# Binder mutations at the surface of a Pseudomonas aeruginosa RHS repeat protein

Target sequence: AYDELGRLLRAVGAGGQTRSFAYDLNDNPVGETNPRQFAHSQTFDALDRLVGQSDPLGGKTQLAYDAQDNLTEVKDPRGDTTRY

Starting binder sequence: SKAERLIRQAEELLASPPKSDKQRRMLRILLTYALQFQTALEKGGDEEKERRMEKNLENGISIARKEMQ

Modelled complex:
């Protein structure tokens, strides 16, 4: 699985770059590191659901879910909301 | 297996270069869901977490497909 996780990450970074992810104690991917660029970061609620992400420039995206764990709303850094 | 199919579908979407900030942010969300699902499967022993992470990934794939069109 480590190899599978690494293979998936390499496919996403398909410019020949290897990406590394940091995890919290609940195994949530809280950040990404890159040797030449600053990382993205993620925040999670107590149910391990992704509720926020920050880009390297500090733009924050917020996510909301319904009671059935369906993603229902994504609010971009400018405040524009996409609903699902 | 279903798990392998979902991971392959996510991988294909993640390989697509985003053409907008909205697409880029959605692909980051999808990546996070895929990582959570893979980790839950690798650790095992928590079927409820596996199901939650599987559902998140399925939803992320569906949404990302719409955004990448």
């Amino acid at each position: 699985a480590y190899d599978e996780l690494g293979r998936l990450l390499r496919a996403v970074g398909a410019g020949g770059q290897t990406r590394s992810f940091a995890y919290d104690l609940n195994d949530n991917p809280v950040g990404e590191t890159n040797p030449r660029q600053f990382a993205h970061s993620q925040t999670f609620d107590a149910l391990d659901r992704l509720v926020g992400q920050s880009d390297p420039l500090g733009g924050k995206t917020q996510l909301a879910y319904d009671a059935q764990d369906n993603l229902t709303e994504v609010k971009d850094p400018r405040g524009d909301t996409t609903r699902y | 297996s279903k798990a392998e199919r979902l991971i392959r579908q996510a991988e294909e979407l993640l390989a697509s270069p985003p053409k907008s900030d909205k697409q880029r942010r959605m692909l980051r969300i999808l990546l996070t869901y895929a990582l959570q699902f893979q980790t839950a499967l690798e650790k095992g022993g928590d079927e409820e977490k596996e199901r939650r992470m599987e559902k998140n990934l399925e939803n992320g794939i569906s949404i990302a497909r719409k955004e990448m069109q």

The target was an RHS repeat domain-containing protein from Pseudomonas aeruginosa, possibly a single domain of it. The site spanned strands and loops, with hydrophobic residues such as Phe21, Phe44 and Leu50 among polar and charged ones. The 69-residue minibinder met it mainly through helices 2 and 3. All structures and binding effects described here were computed, and none was measured. Every mutation was made in the binder, starting from the best design so far.

## 1. Leu35Glu

Leu35, in helix 2, lay against target Leu9, Phe21 and Pro29. Judged against the starting design, the Leu35Glu variant's predicted hold on the target was firmer, and it was carried forward. Glutamate gave up Leu9, kept the other contacts and hydrogen-bonded to target Tyr23. Its carboxylate probably suited the tyrosine hydroxyl while its methylene groups still covered hydrophobic surface.

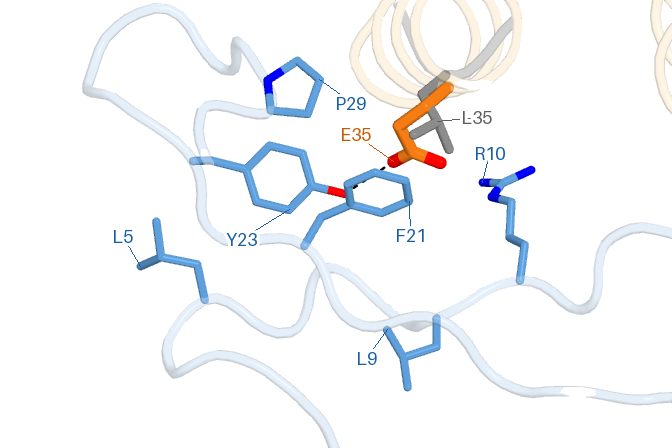
Leu35Glu near target Phe21, Tyr23 and Pro29, with the old side chain in gray, the new one in orange and target residues in blue. Here and below, any dashes link polar atoms that lie close in one sampled model; a bond that most other predictions lack is treated as absent in the text.

## 2. Gln38Gly

Gln38, in helix 2, hydrogen-bonded to target Arg10. Gln38Gly was expected to weaken the complex greatly and was discarded. Glycine made no lasting contact, and binder Thr32 and Tyr33 lost interactions too. Besides removing a hydrogen bond, the flexible glycine may have destabilized the helix.

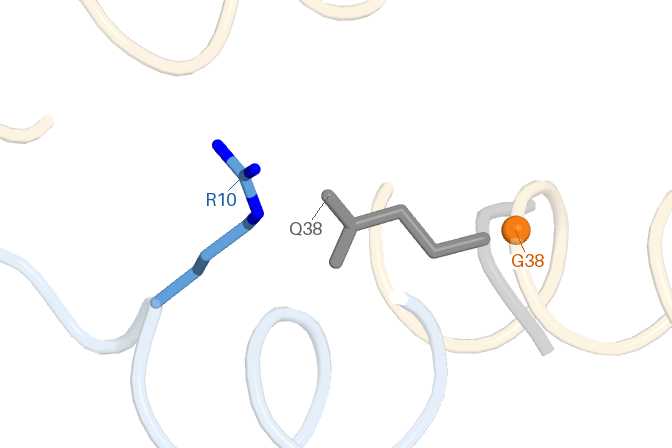
Gln38Gly shown with target Arg10.

## 3. Met53His

Met53, in helix 3, only grazed target Leu47 and Asp48. The Met53His variant roughly matched the best design so far in predicted affinity and was not retained. Histidine rested against Asp48, but binder Lys49 lost its close packing there, so gains and losses may have cancelled.

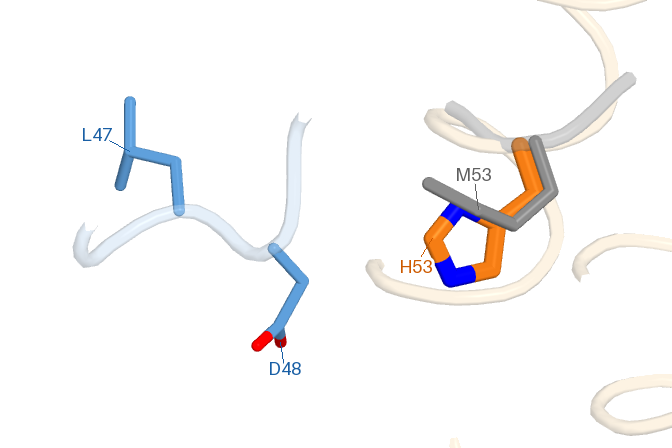
Met53His beside target Leu47 and Asp48.

## 4. Arg52Glu

Arg52, in helix 3, lay along target Leu47, Arg49 and Asp69 and hydrogen-bonded to the Leu47 backbone. According to the prediction, Arg52Glu made the binder far worse at holding the target, and it was dropped. Glutamate maintained none of these contacts. It could not donate the hydrogen bond and was probably repelled by Asp69.

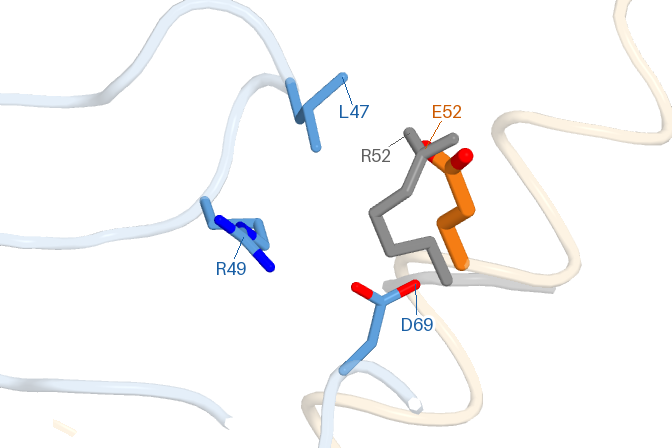
Arg52Glu with target Leu47, Arg49 and Asp69.

## 5. Thr32Ile

Thr32, in helix 2, hydrogen-bonded to target Gln42 and Gln53 and touched Phe44 and Leu50. For the Thr32Ile variant, predicted affinity improved, and it became the best design so far. Isoleucine lost the hydrogen bonds but stayed against Gln42, Phe44 and Leu50 while reaching Phe21 and Pro29. Filling this largely hydrophobic patch apparently outweighed the polar interactions.

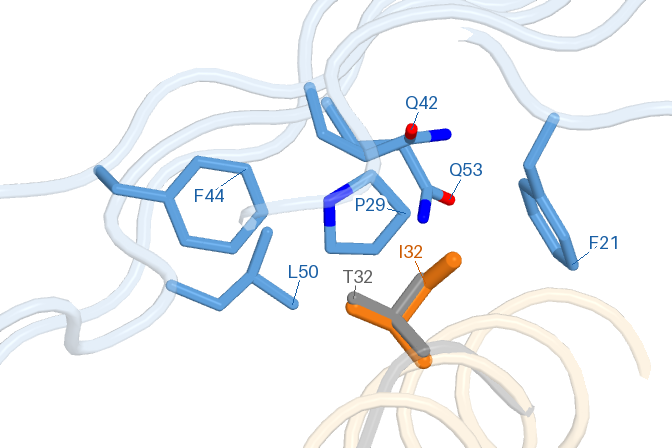
Thr32Ile among target Phe21, Pro29, Gln42, Phe44 and Leu50.

## 6. Arg25Ile

Arg25, in helix 2, formed a salt bridge with target Asp76 and touched Pro77. Against the best design so far, the Arg25Ile variant's modelled grip was looser, so arginine stayed. Isoleucine contacted only Asp76, without the salt bridge. A short, branched, nonpolar side chain may have fitted this polar spot poorly.

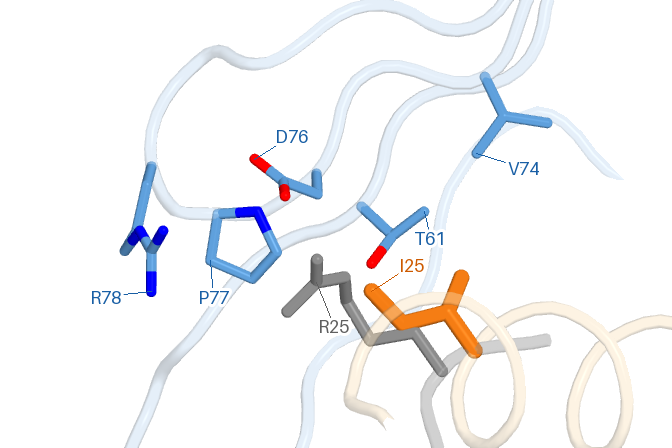
Arg25Ile near target Asp76 and Pro77.

## 7. Ile7Met, Met53His and Asn56Met

Ile7, in helix 1, touched target Leu5 and Leu9. In helix 3, Met53 skimmed target Leu47 and Asp48, and Asn56 hydrogen-bonded to the Asp69 backbone. Together, Ile7Met, Met53His and Asn56Met were expected to strengthen the complex, and all were carried forward.

Met7 had no persistent target contact, His53 leaned on Asp48, and Met56 settled against target Arg49 and Tyr65. Binder Arg52 exchanged its backbone hydrogen bond for a salt bridge with target Asp69. The Met56 packing was a plausible contributor, especially as Met53His alone had been neutral earlier, but its effect was not isolated.

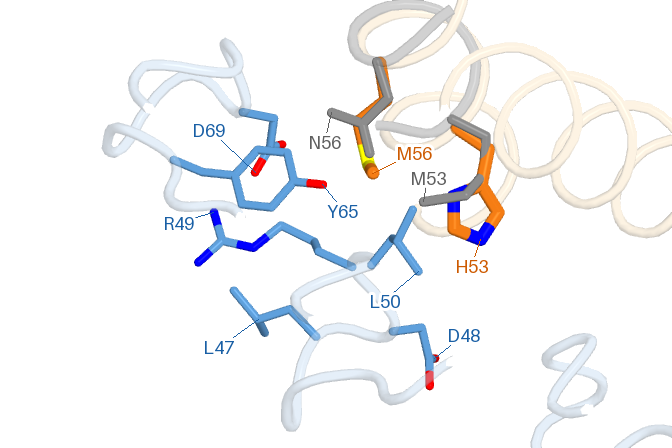
Asn56Met and Met53His with target Asp48, Arg49, Tyr65 and Asp69.

## 8. Arg25Tyr

Arg25 now lay against target Thr61 and remained paired with Asp76. With Arg25Tyr, computed affinity was about level with the best design so far, which was kept. Tyrosine covered Asp76 and Pro77 without a salt bridge. The charge was thus apparently dispensable, perhaps because a broad ring could compensate where isoleucine could not.

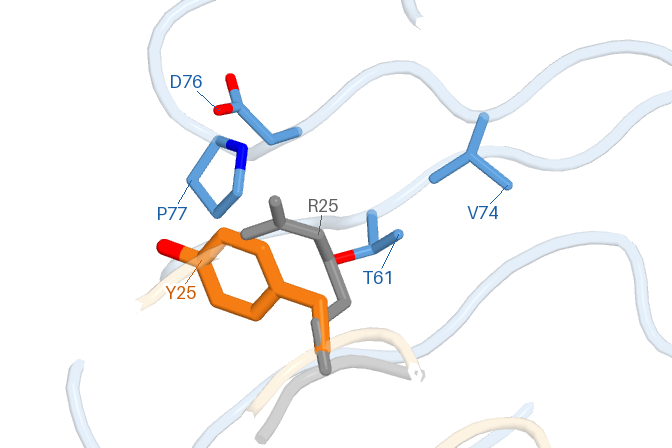
Arg25Tyr near target Thr61, Asp76 and Pro77.

## 9. Lys55Arg

Lys55, in helix 3, hydrogen-bonded to target Asn70 and the Gln68 backbone. The prediction left the Lys55Arg binder no better or worse at holding the target, and lysine was retained. Arginine instead formed a salt bridge with target Asp69, while binder Arg51 lost its own. The interaction seemed merely to pass between arginines.

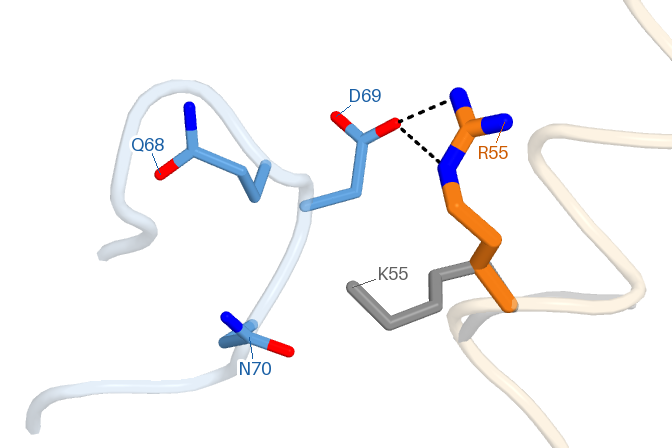
Lys55Arg beside target Gln68, Asp69 and Asn70.

## 10. Ala15Ile

Ala15, in helix 1, made only glancing contact with target Val12. For the Ala15Ile variant, predicted affinity held steady, and the mutation was set aside. Isoleucine found no consistent partner, suggesting that its added bulk lay outside the interface.

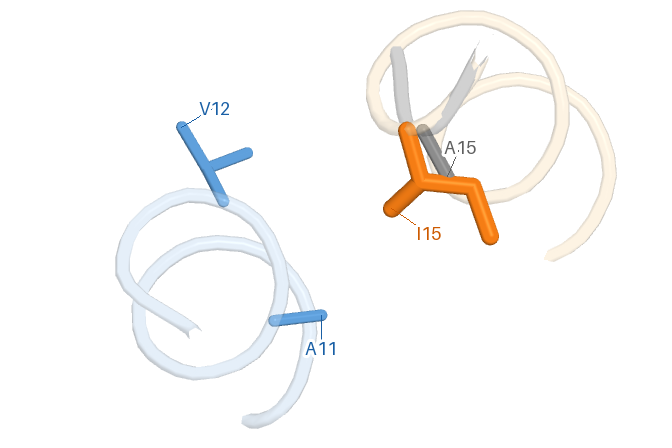
Ala15Ile with target Ala11 and Val12.

## 11. Glu35Asp

Glu35 sat against target Phe21 and Pro29 and hydrogen-bonded to Tyr23. Compared with the best design so far, the Glu35Asp variant's predicted hold was neither firmer nor looser, and glutamate remained. Aspartate preserved these interactions and also nestled against Tyr23. A carboxylate near the hydroxyl appeared to matter more than side-chain length.

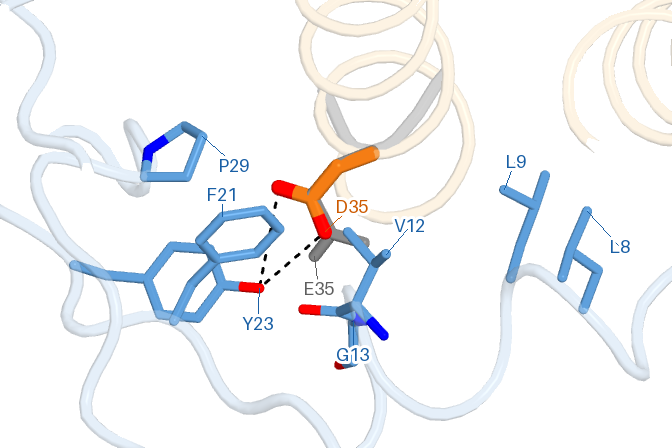
Glu35Asp near target Phe21, Tyr23 and Pro29.

## 12. Lys22Gln

Lys22, in helix 2, rested on target Thr82. Lys22Gln was expected to leave the complex essentially unchanged and was not adopted. Glutamine only brushed Thr82, implying that this peripheral contact contributed little.

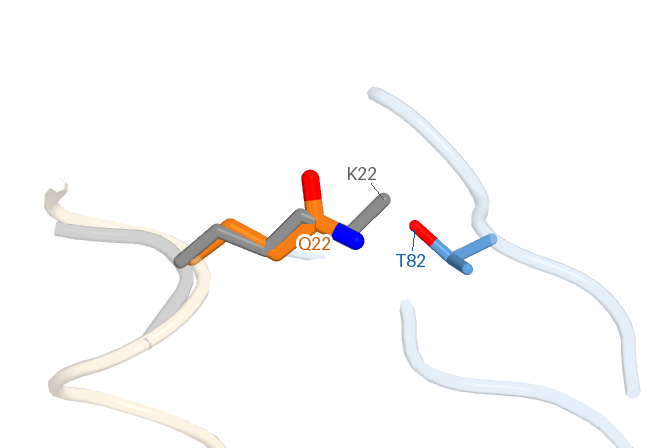
Lys22Gln beside target Thr82.

## 13. Leu31Met

Leu31, in helix 2, lay against target Arg19 and Phe21. The Leu31Met variant had about the same modelled affinity as the best design so far and was not kept. Methionine reached the same residues, as might be expected of a similarly sized hydrophobic side chain.

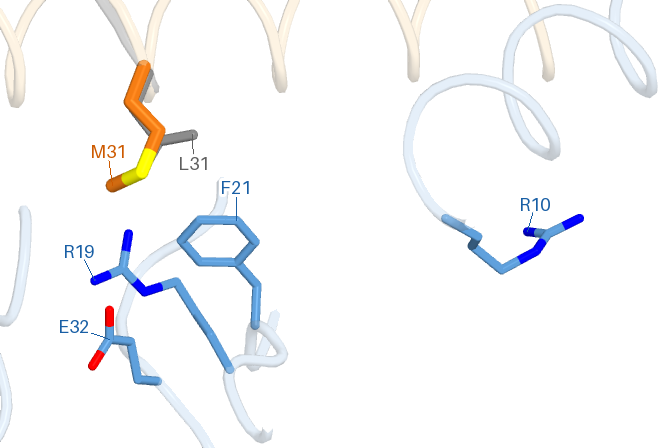
Leu31Met with target Arg19 and Phe21.

## 14. Gln36Arg

Gln36, in helix 2, touched target Pro29 and Phe44 and hydrogen-bonded to Asn28 and the Asp48 backbone. According to the prediction, Gln36Arg made the binder worse at holding the target, and it was rejected. Arginine kept Phe44 and bonded to the Asp27 backbone, but lost the other interactions. Binder Lys49 also lost its bond to the target Asn26 backbone. The compact amide, both donor and acceptor, probably fitted between these loops better.

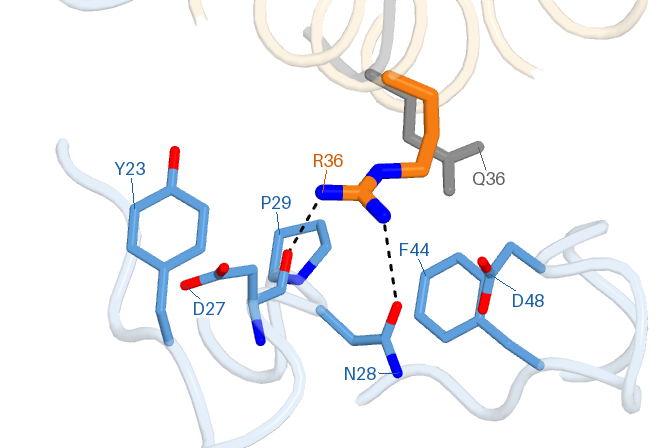
Gln36Arg among target Asp27, Asn28, Pro29, Phe44 and Asp48.

## 15. Arg25Lys, Thr39Ile and Glu67Ala

Arg25 contacted target Thr61 and formed a salt bridge with Asp76. Thr39, also in helix 2, lightly touched target Arg7, Tyr23 and Asp27, while Glu67, in helix 3, grazed target Tyr84. With Arg25Lys, Thr39Ile and Glu67Ala combined, predicted affinity declined sharply, and none was retained.

The binder moved on the target. Lys25 kept the salt bridge, touched Val74 and hydrogen-bonded to Thr82 and the Asp80 backbone. Ile39 made no lasting contact, and Ala67 still grazed Tyr84. Binder Arg28 separated from target Glu32 and His40. The displacement may have caused the decline, but it could not be assigned to a single mutation.

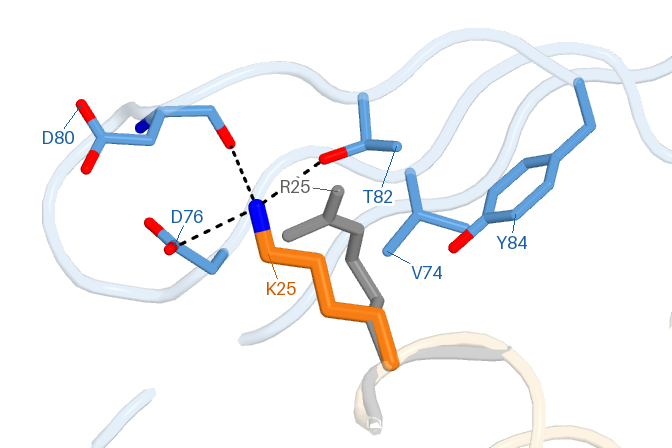
Arg25Lys with target Val74, Asp76, Asp80 and Thr82, the old binder superimposed on the new pose.

## 16. Lys55Ser, Met56Val and Ile63Trp

In helix 3, Lys55 bonded to target Asn70 and the Gln68 backbone, Met56 lay against Arg49 and Tyr65, and Ile63 touched Leu71 and Tyr84. The variant carrying Lys55Ser, Met56Val and Ile63Trp had a looser predicted hold than the best design so far and was discarded.

Ser55 hydrogen-bonded to target Asp69 instead, and Val56 exchanged Tyr65 for Asp69. Trp63 kept its neighbours and added a hydrogen bond to Tyr84, while binder Lys22 and Arg25 lost packing. Shorter side chains at 55 and 56 or the bulk at 63 could have been responsible.

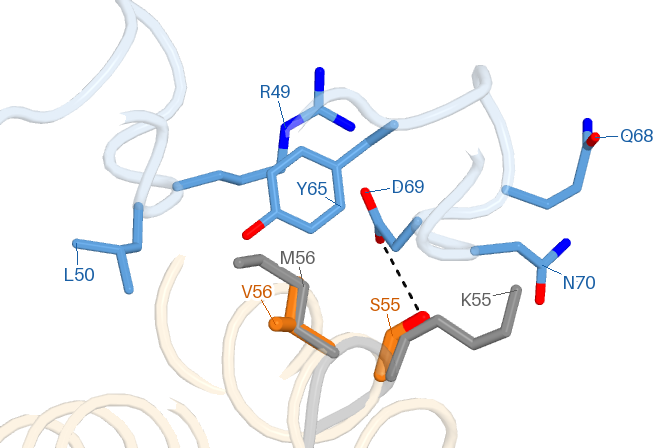
Met56Val and Lys55Ser near target Arg49, Tyr65, Gln68, Asp69 and Asn70.

## 17. Arg28Asn

Arg28, in helix 2, formed a salt bridge with target Glu32 and touched His40, but lay close to the positively charged Arg19. Arg28Asn was expected to leave the complex about as stable, and arginine was kept. Asparagine hydrogen-bonded to His40. That bond and relief from repulsion may have offset the lost salt bridge.

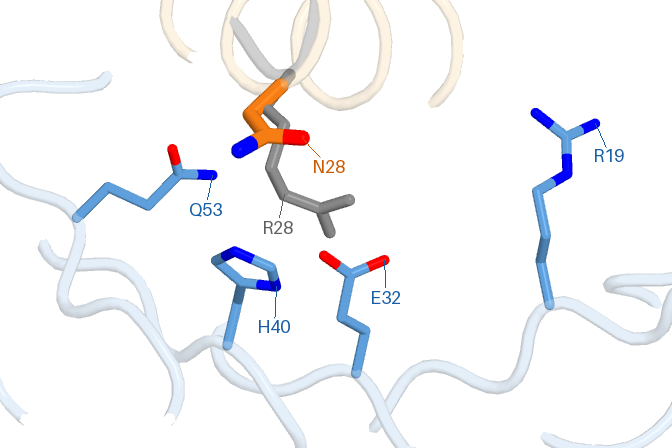
Arg28Asn with target Arg19, Glu32 and His40.

## 18. Leu31Gln

Leu31 rested against target Arg19 and Phe21. The Leu31Gln variant roughly equalled the best design so far in computed affinity and was not adopted. Glutamine only skimmed those residues and target Glu32. Together with step 13, this suggested that hydrophobic packing here added little.

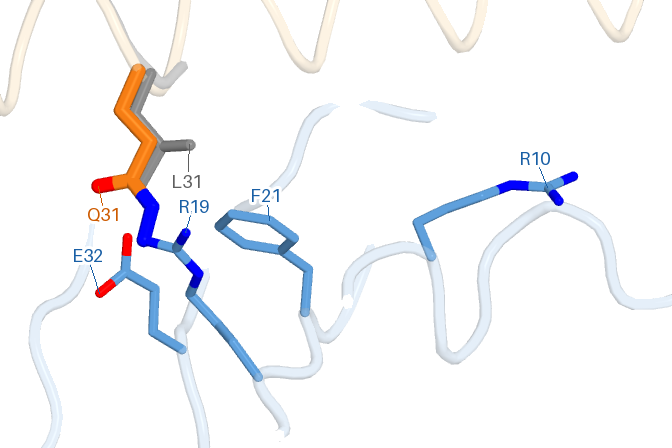
Leu31Gln near target Arg19, Phe21 and Glu32.

## The best design and the target's preferences

The best design overall came from step 7 and carried Ile7Met, Thr32Ile, Leu35Glu, Met53His and Asn56Met. It was predicted to bind far better than the starting design, with a confidently modelled interface.

Final binder sequence: SKAERLMRQAEELLASPPKSDKQRRMLRILLIYAEQFQTALEKGGDEEKERRHEKMLENGISIARKEMQ

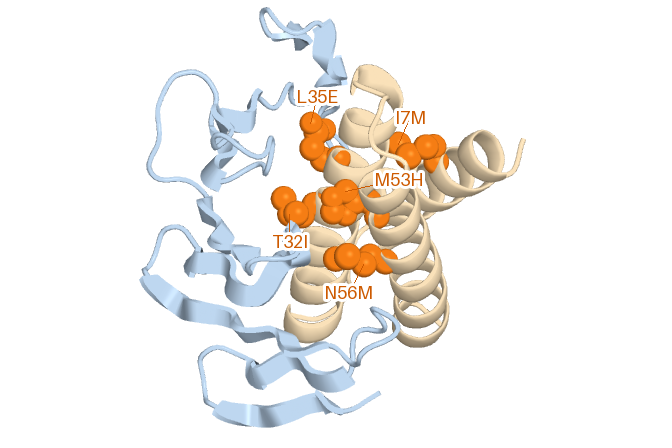
The whole final complex, with the target in pale blue, the binder in pale orange and side chains that differ from the start as orange spheres.

In helix 2, the predictions favored hydrophobic isoleucine at binder position 32, against target Phe21, Pro29, Phe44 and Leu50. They also favored either carboxylate at 35, facing target Tyr23, and glutamine at 36, linking target Asn28 and the Asp48 backbone. Position 25 accepted arginine or tyrosine over target Asp76. Binder Ile29 and Tyr33 flanked target Leu50 but were never varied.

In helix 3, the predictions favored arginine at 52, near target Asp69, and lysine and arginine were equivalent at 55. Methionine at 56, against target Arg49 and Tyr65, was supported only in combination. Binder positions 15, 22, 28, 31 and 53 tolerated the individual substitutions tried without predicted gain.

The predictions argued most strongly against glycine at 38, an acidic residue at 52 and the combination in step 15. They also disfavored isoleucine at 25, arginine at 36 and the combination in step 16.